Interviewer: The target is an Acinetobacter chemotaxis protein: MPNQTISKNNAFQVLTELDKPTKDYFFTLKEIQALHNAVIHFIGNESNPQFKKDIQTVHSVLYGSLQIISPWIDQLDQQIDAIADIAETADPTALIRAIYNDFQHLDVDVQHLKNLIKIANDAILQINPACFNHVGVEISVIQWMISAIKHMTNQLQSDIFSECDVLEQLHPTMFNAGV

The starting minibinder is: MTEERRRAKQDAALERFLEVRREAREAGLPVFATFEPSVRVSPEDGERRASLVLRYIIERDGEVQILTLIFDLVDD

The predicted pose of the binder on its target:
């Protein structure tokens, strides 16, 4: 593994390498947020009292999950803008470290999202659609959307973890935890 | 419809969604995604049907494109 002194040109190249994962995480979180909003809206349109009681845990967990997602969307949007202004960056090394620090914190928060979504998924799977003749289709749609959120959240966590590992391998003098 | 058939339809729809999502990412970076579940009564048999409308708004070369996909979540 090369031991490389960080130059200004190398730092700009690393910033360019951070653009794609930053955008990927931003848009993935927006997709997950959109699915949360769709589920919450769909739940809100149902008037069946037993369904509303049975779905209460799912509803509460999804609101909690959104509180984690929304600030990260804003933060990643700011980092996308900062990378787009790469020519105006006075200290590219500082920006690189700020973005990598964000990736590490996002990894932790996405692990929390995984735990929340597992709770919601387990709760929705306990609801039997056949027991609700008038809302069985609606329950099936909610089960489907939560399962989609689960798969996307798991993939996002895996992607962030793998990217941080790759960055540390490629640029150990910049990202090595021993510094 | 049996519970086994219903679950198989749900699993197939999820697999299709995940594949279309992967293909959309390869074709371009989505700018905005919306998910609109819809439940309607089929005029053919009076049964309730569910679908999901997915819209990706993708920016490419300074142009905005809308990719619209419809997934049938329940099949008769």
């Amino acid at each position: 593994m090369p031991n490389q002194t960080i130059s200004k040109n190398n730092a700009f190249q690393v910033l360019t390498e951070l653009d794609k994962p930053t955008k990927d995480y931003f848009f993935t979180l927006k997709e997950i947020q959109a699915l949360h909003n769709a589920v919450i809206h769909f739940i809100g349109n149902e008037s069946n009292p037993q369904f509303k009681k049975d779905i209460q845990t799912v509803h509460s967990v999804l609101y909690g999950s959104l509180q984690i997602i929304s600030p990260w969307i804003d933060q990643l949007d700011q980092q996308i803008d900062a990378i787009a202004d790469i020519a105006e960056t006075a200290d590219p090394t500082a920006l690189i470290r700020a973005i990598y620090n964000d990736f590490q914190h996002l990894d932790v928060d996405v692990q929390h999202l995984k735990n929340l979504i597992k709770i919601a998924n387990d709760a929705i799977l306990q609801i039997n659609p056949a027991c609700f003749n008038h809302v069985g289709v609606e329950i099936s749609v909610i089960q489907w959307m939560i399962s989609a959120i689960k798969h996307m959240t798991n993939q996002l966590q895996s992607d962030i973890f793998s990217e941080c590992d790759v960055l540390e391998q490629l640029h150990p003098t910049m990202f090595n935890a021993g510094v | 419809m049996t519970e086994e058939r219903r679950r198989a339809k749900q699993d197939a729809a999820l697999e299709r969604f995940l594949e279309v999502r992967r293909e959309a990412r390869e074709a371009g970076l989505p700018v905005f995604a919306t998910f609109e579940p819809s439940v309607r009564v089929s005029p053919e048999d009076g049964e309730r049907r569910a679908s999901l409308v997915l819209r990706y708004i993708i920016e490419r070369d300074g142009e905005v494109q809308i990719l619209t996909l419809i997934f049938d979540l329940v099949d008769d």

Designer: Every verdict on binding here rests on computed structures and their interfaces, with nothing measured.

Interviewer: The first step changes the binder's L to R at position 14, F to D at 17 and R to A at 48. That would impair recognition of the target. True?

Designer: True, predicted recognition is far worse, so the starting design remains the template, the best so far. Its L14 and F17, on helix 1, lie against target W144 and A148, while its R48 forms a salt bridge with target E138. The variant has no reliable pose. Putting charges on a nonpolar patch and removing the bridge could both hurt.

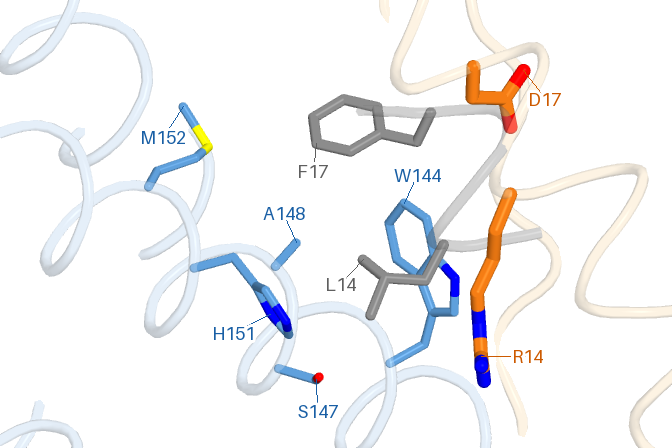
Substitutions L to R at 14 and F to D at 17 are overlaid on the earlier pose, with old side chains gray, new ones orange, and target residues including W144, A148 and M152 blue. These views use one predicted model apiece and draw its polar contacts as dashes; only those that persist from model to model count as bonds in the text.

Interviewer: Any binding benefit from L to V at position 14, L to N at 29 and A to H at 33?

Designer: None, it's a predicted liability. The shorter V14 keeps target W144 but loses A148, and polar N29 gives up the loop's contact with target K23 and F27. Binder position 33 stays marginal. Lost nonpolar contact may outweigh new hydrogen bonds from binder R6 and Q10 to target Q143.

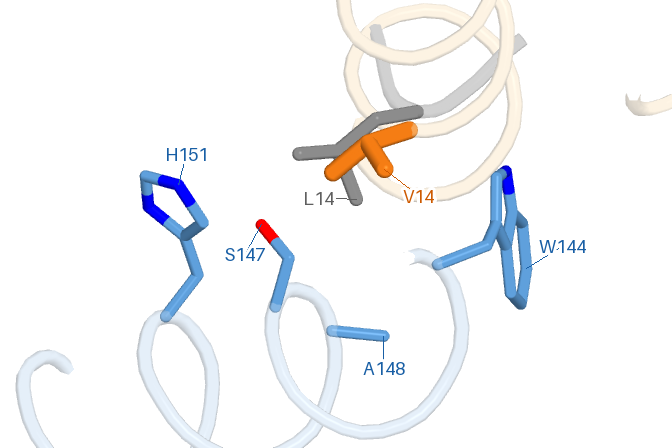
L to V at 14 is shown beside target W144, A148 and H151.

Interviewer: What happens to binding with Q to L at position 10, F to W at 35 and R to W at 49?

Designer: It's predicted to go down. Binder L10 still meets target W144, binder W35 trades target E31 for W144, and binder position 49 still only grazes target V137. Contacts even appear elsewhere, so they don't explain the decline.

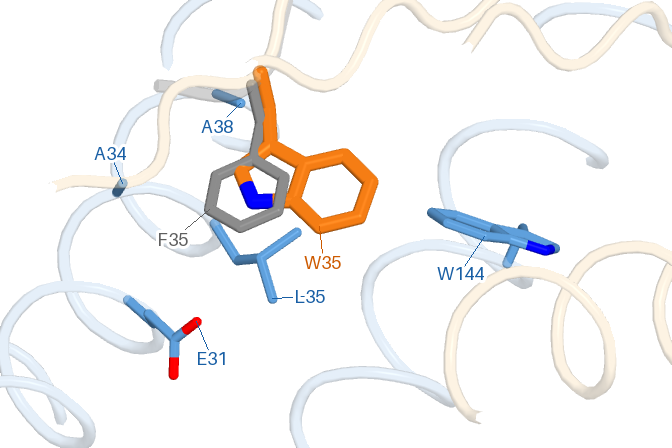
F to W at 35 appears among target E31, A34, L35 and W144.

Interviewer: Will the target be bound less tightly after L to N at position 18, R to I at 25 and P to M at 37?

Designer: Yes, far less tightly in the prediction, with no dependable pose. In the template, L18 rests on target H151, R25 bonds to target T28 and E31, and P37 fits against target F42 and M145. Isoleucine cannot make those polar bonds, and methionine may fit poorly in proline's place, but neither is tested alone.

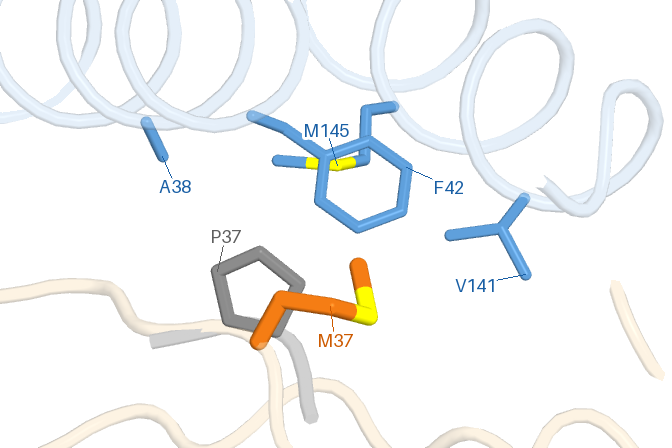
P to M at 37 is drawn with target F42, V141 and M145.

Interviewer: Do F to W at position 32, F to Y at 35 and L to Y at 73 push affinity up or down?

Designer: Down sharply, as modelled, and the pose is uncertain. Template F32 only brushes target K30, but F35 meets target E31, A34 and L35, and L73 covers target V141 and W144. Larger, more polar rings may suit these mostly nonpolar spots badly.

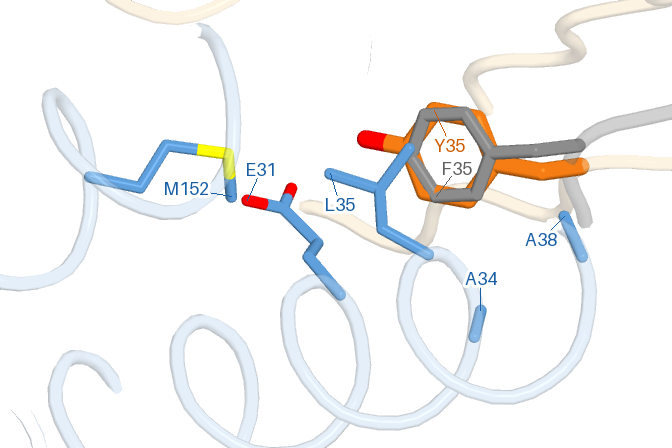
F to Y at 35 is shown near target E31, A34 and L35.

Interviewer: Changing A to L at position 13, P to L at 37 and R to S at 48 would impair recognition. True?

Designer: True, the predicted loss is large, leaving no convincing pose. The template's small A13 sits against target W144, and its P37 against target F42 and M145, so leucines might crowd both sites. Serine also cannot keep the salt bridge to target E138.

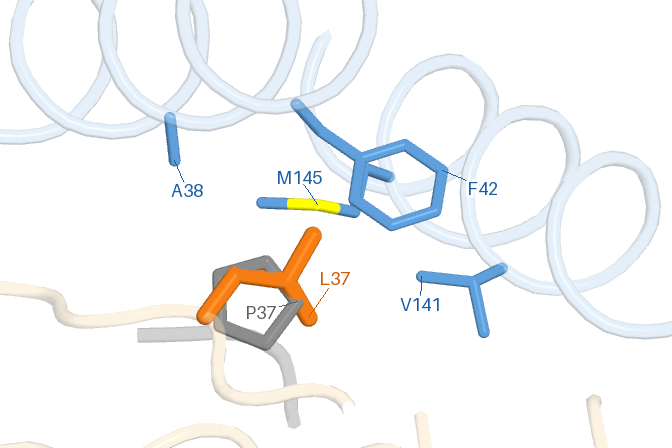
P to L at 37 appears beside target F42, V141 and M145.

Interviewer: Any benefit from K to R at position 9, A to P at 50 and L to V at 52?

Designer: Yes, a predicted benefit, and this becomes the template. On strand 2, A50 only skimmed target V137 and V141, whereas P50 rests against target E138. Binder V52 keeps target W144, and position 9 still makes no lasting contact. Elsewhere, binder F32 settles on target K30, while binder F35 and V39 shed some contacts. The strand may sit better, though no substitution earns the credit alone.

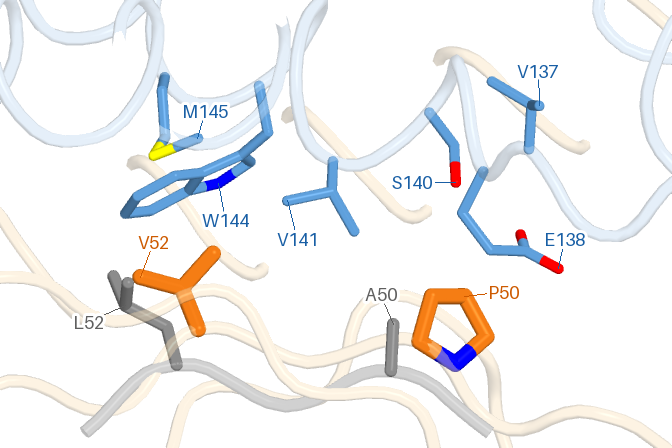
L to V at 52 and A to P at 50 are shown with target E138, V141 and W144.

Interviewer: What happens with M to E at position 1, P to A at 30 and V to A at 31?

Designer: Computed binding goes down, so the template stays. Binder V31 leaned on target F27 and P30 grazed it, but neither alanine holds a contact. Position 1 stays off the interface. Uncovering that ring may cost more than a new salt bridge from binder R25 to target D24 returns, at least in this combination.

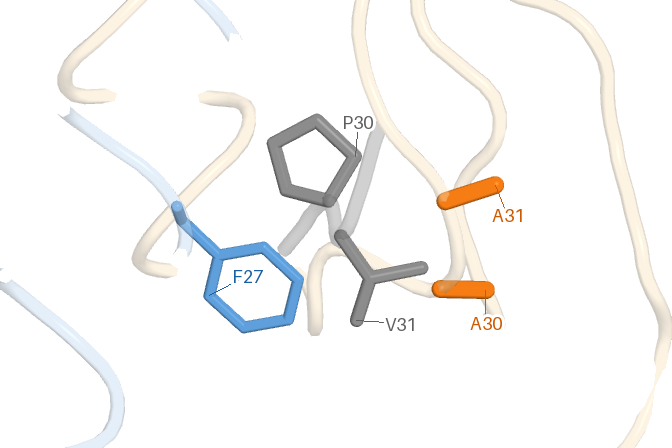
V to A at 31 and P to A at 30 are drawn beside target F27.

Interviewer: Is the target held less tightly after L to F at position 18, R to E at 21 and F to R at 32?

Designer: Yes, far less tightly, by prediction, with no trustworthy pose. Template R21 hydrogen-bonds to target T28, pairs with E31 and lies along M152, so a glutamate there would probably repel target E31. Disturbing binder L18 against target H151 and binder F32 against target K30 may add to that.

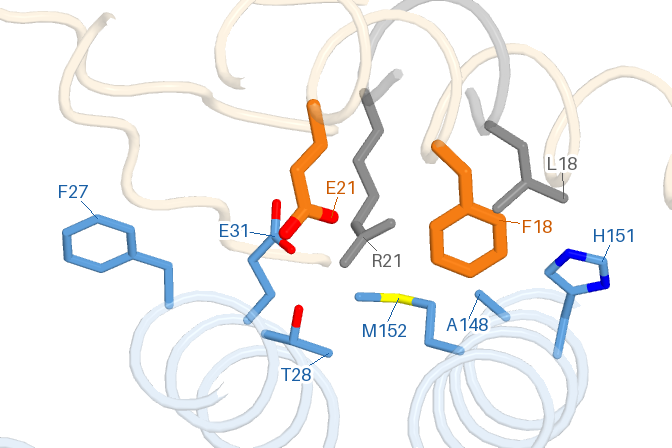
R to E at 21 and L to F at 18 are overlaid on the earlier pose near target T28, E31, H151 and M152.

Interviewer: Which way does affinity move with R to H at position 21, F to Y at 35 and L to K at 73?

Designer: Far down, as computed, and no clear pose emerges. Histidine is shorter than arginine and mostly neutral, so it probably loses the bridge to target E31. Tyrosine brings a hydroxyl toward target A34 and L35, and lysine a charge toward target V141 and W144, all largely nonpolar partners.

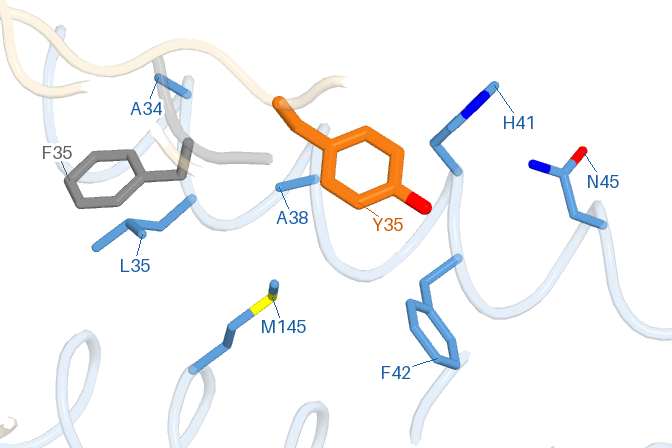
F to Y at 35 appears with target A34, L35 and A38.

Interviewer: Changing R to K at position 21, V to W at 52 and L to H at 73 would impair recognition. True?

Designer: True, modelled recognition falls steeply, without a settled pose. Lysine keeps the charge but may not reproduce arginine's bonding to target T28 and E31. Template V52 and L73 both touch target W144, where extra bulk or polarity could equally be responsible.

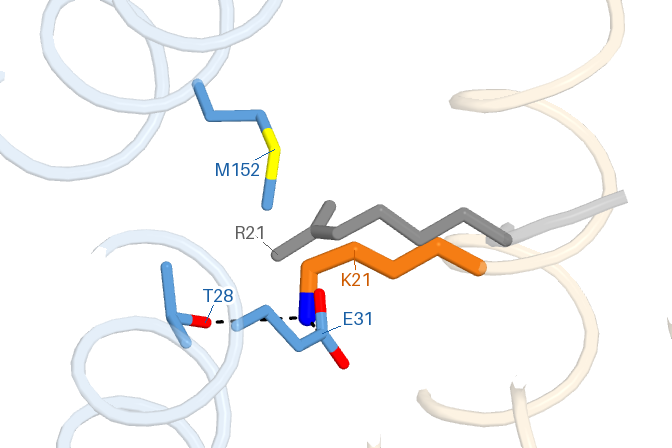
R to K at 21 is shown with target T28, E31 and M152.

Interviewer: Any benefit from V to A at position 31, R to P at 48 and Y to Q at 56?

Designer: None, it's a large predicted liability, and the pose is unreliable. Template V31 touches target F27, R48 bonds to target E138 and the G136 backbone, and Y56 hydrogen-bonds to target E31. Proline cannot replace arginine's bonds, and glutamine may fall short of tyrosine's reach.

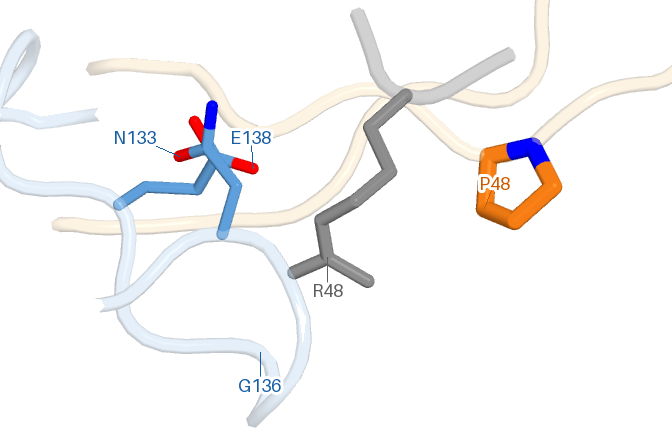
R to P at 48 is overlaid on the earlier pose beside target N133, G136 and E138.

Interviewer: What happens with A to L at position 24, P to A at 30 and V to A at 31?

Designer: Binding is expected to go up, and this becomes the template. Binder A30 now rests on target F27 while A31 only brushes it, and binder Q10 gains contact with target W144. The same alanines fared worse alongside M to E at 1, so the difference lies in adding L24, keeping M1, or both. Neither position steadily touches the target, which suggests an indirect effect, perhaps L24 positioning the nearby loop.

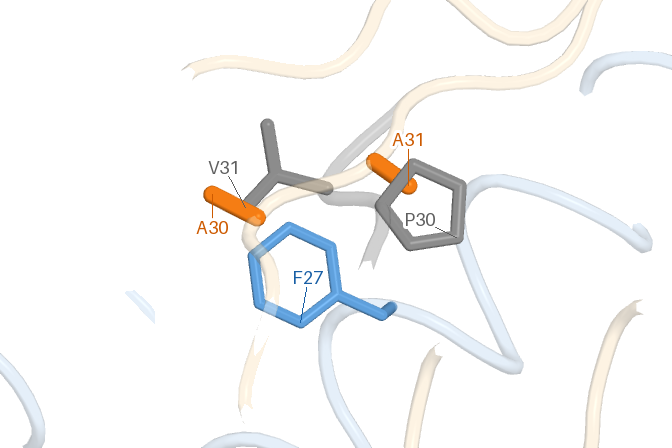
P to A at 30 and V to A at 31 appear next to target F27.

Interviewer: Will the target be bound less tightly after A to V at position 31, P to A at 50 and V to P at 52?

Designer: Yes, far less tightly, the prediction says. Binder positions 31 and 50 make only glancing contacts before and after, and P52 still meets target W144. Binder P37 loses target V141, but other contacts form, so these shifts explain little. Proline lacks a backbone hydrogen-bond donor and may disrupt the strand at 52, even though it is accommodated at 50.

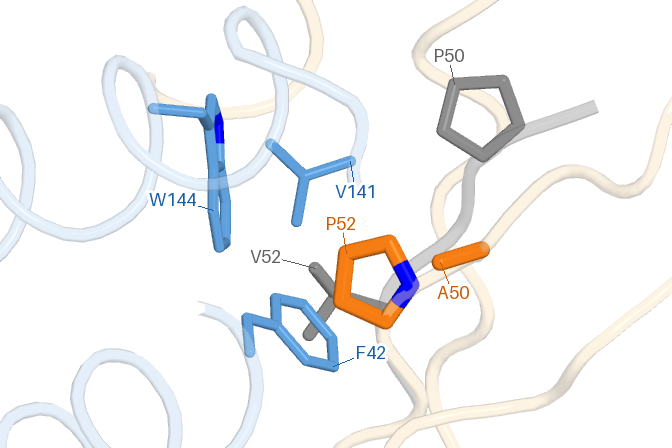
P to A at 50 and V to P at 52 are shown near target F42, V141 and W144, with the old binder overlaid on the new pose.

Interviewer: What's your view on R to N at position 21, A to L at 31 and R to H at 48: affinity up or down?

Designer: Down by a large predicted margin, with no credible pose. Template A31 only skims target F27, but the arginines pair with target E31 and E138. Losing those salt bridges is a plausible cause.

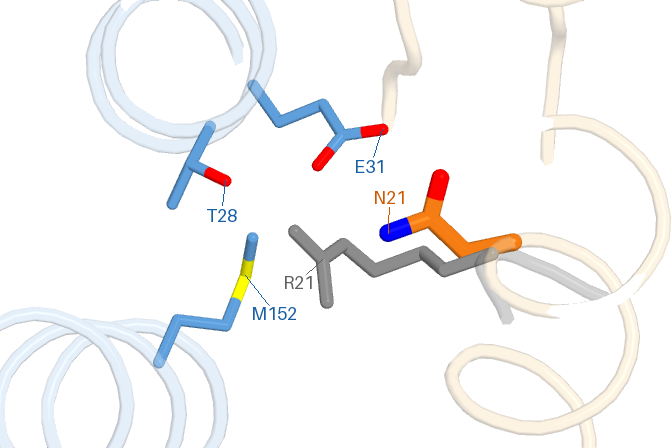
R to N at 21 is overlaid on the earlier pose by target T28, E31 and M152.

Interviewer: Which design is best overall?

Designer: The one carrying K to R at 9, A to L at 24, P to A at 30, V to A at 31, A to P at 50 and L to V at 52. It is predicted to bind far better than the start, with a confidently modelled interface: MTEERRRARQDAALERFLEVRRELREAGLAAFATFEPSVRVSPEDGERRPSVVLRYIIERDGEVQILTLIFDLVDD

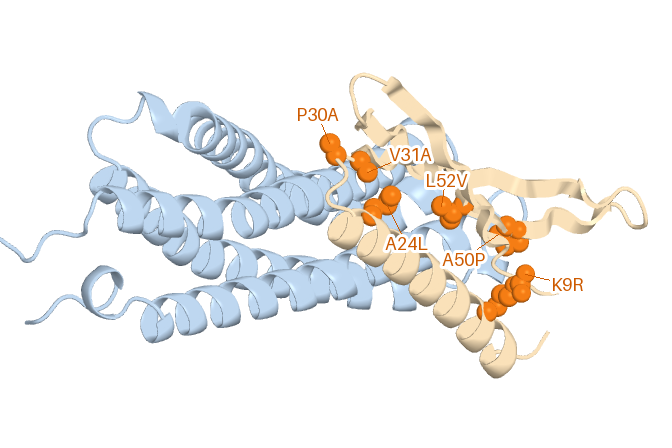
The final complex shows the target in pale blue and the binder in pale orange, with side chains that differ from the start as orange spheres.

Interviewer: What does this target want from a binder?

Designer: The predictions favor a snug, mostly nonpolar surround for target W144, made by binder Q10, A13, F17, V52, F71 and L73. Nearby, they favor leucine at 14 against target A148 and H151, phenylalanine at 35 against target A34 and L35, and compact proline at 37 against target V141 and M145. Binder A30 and F32 keep target F27 covered.

They also favor partners for the target's acidic residues: arginine at 21 and tyrosine at 56 for E31, arginine at 25 for D24, and arginine at 48 for E138.

They disfavor combinations that replace those arginines, bring charge or extra bulk into the nonpolar contacts, or put proline at 52. Since every step changes several residues together, each preference for a single position remains an inference.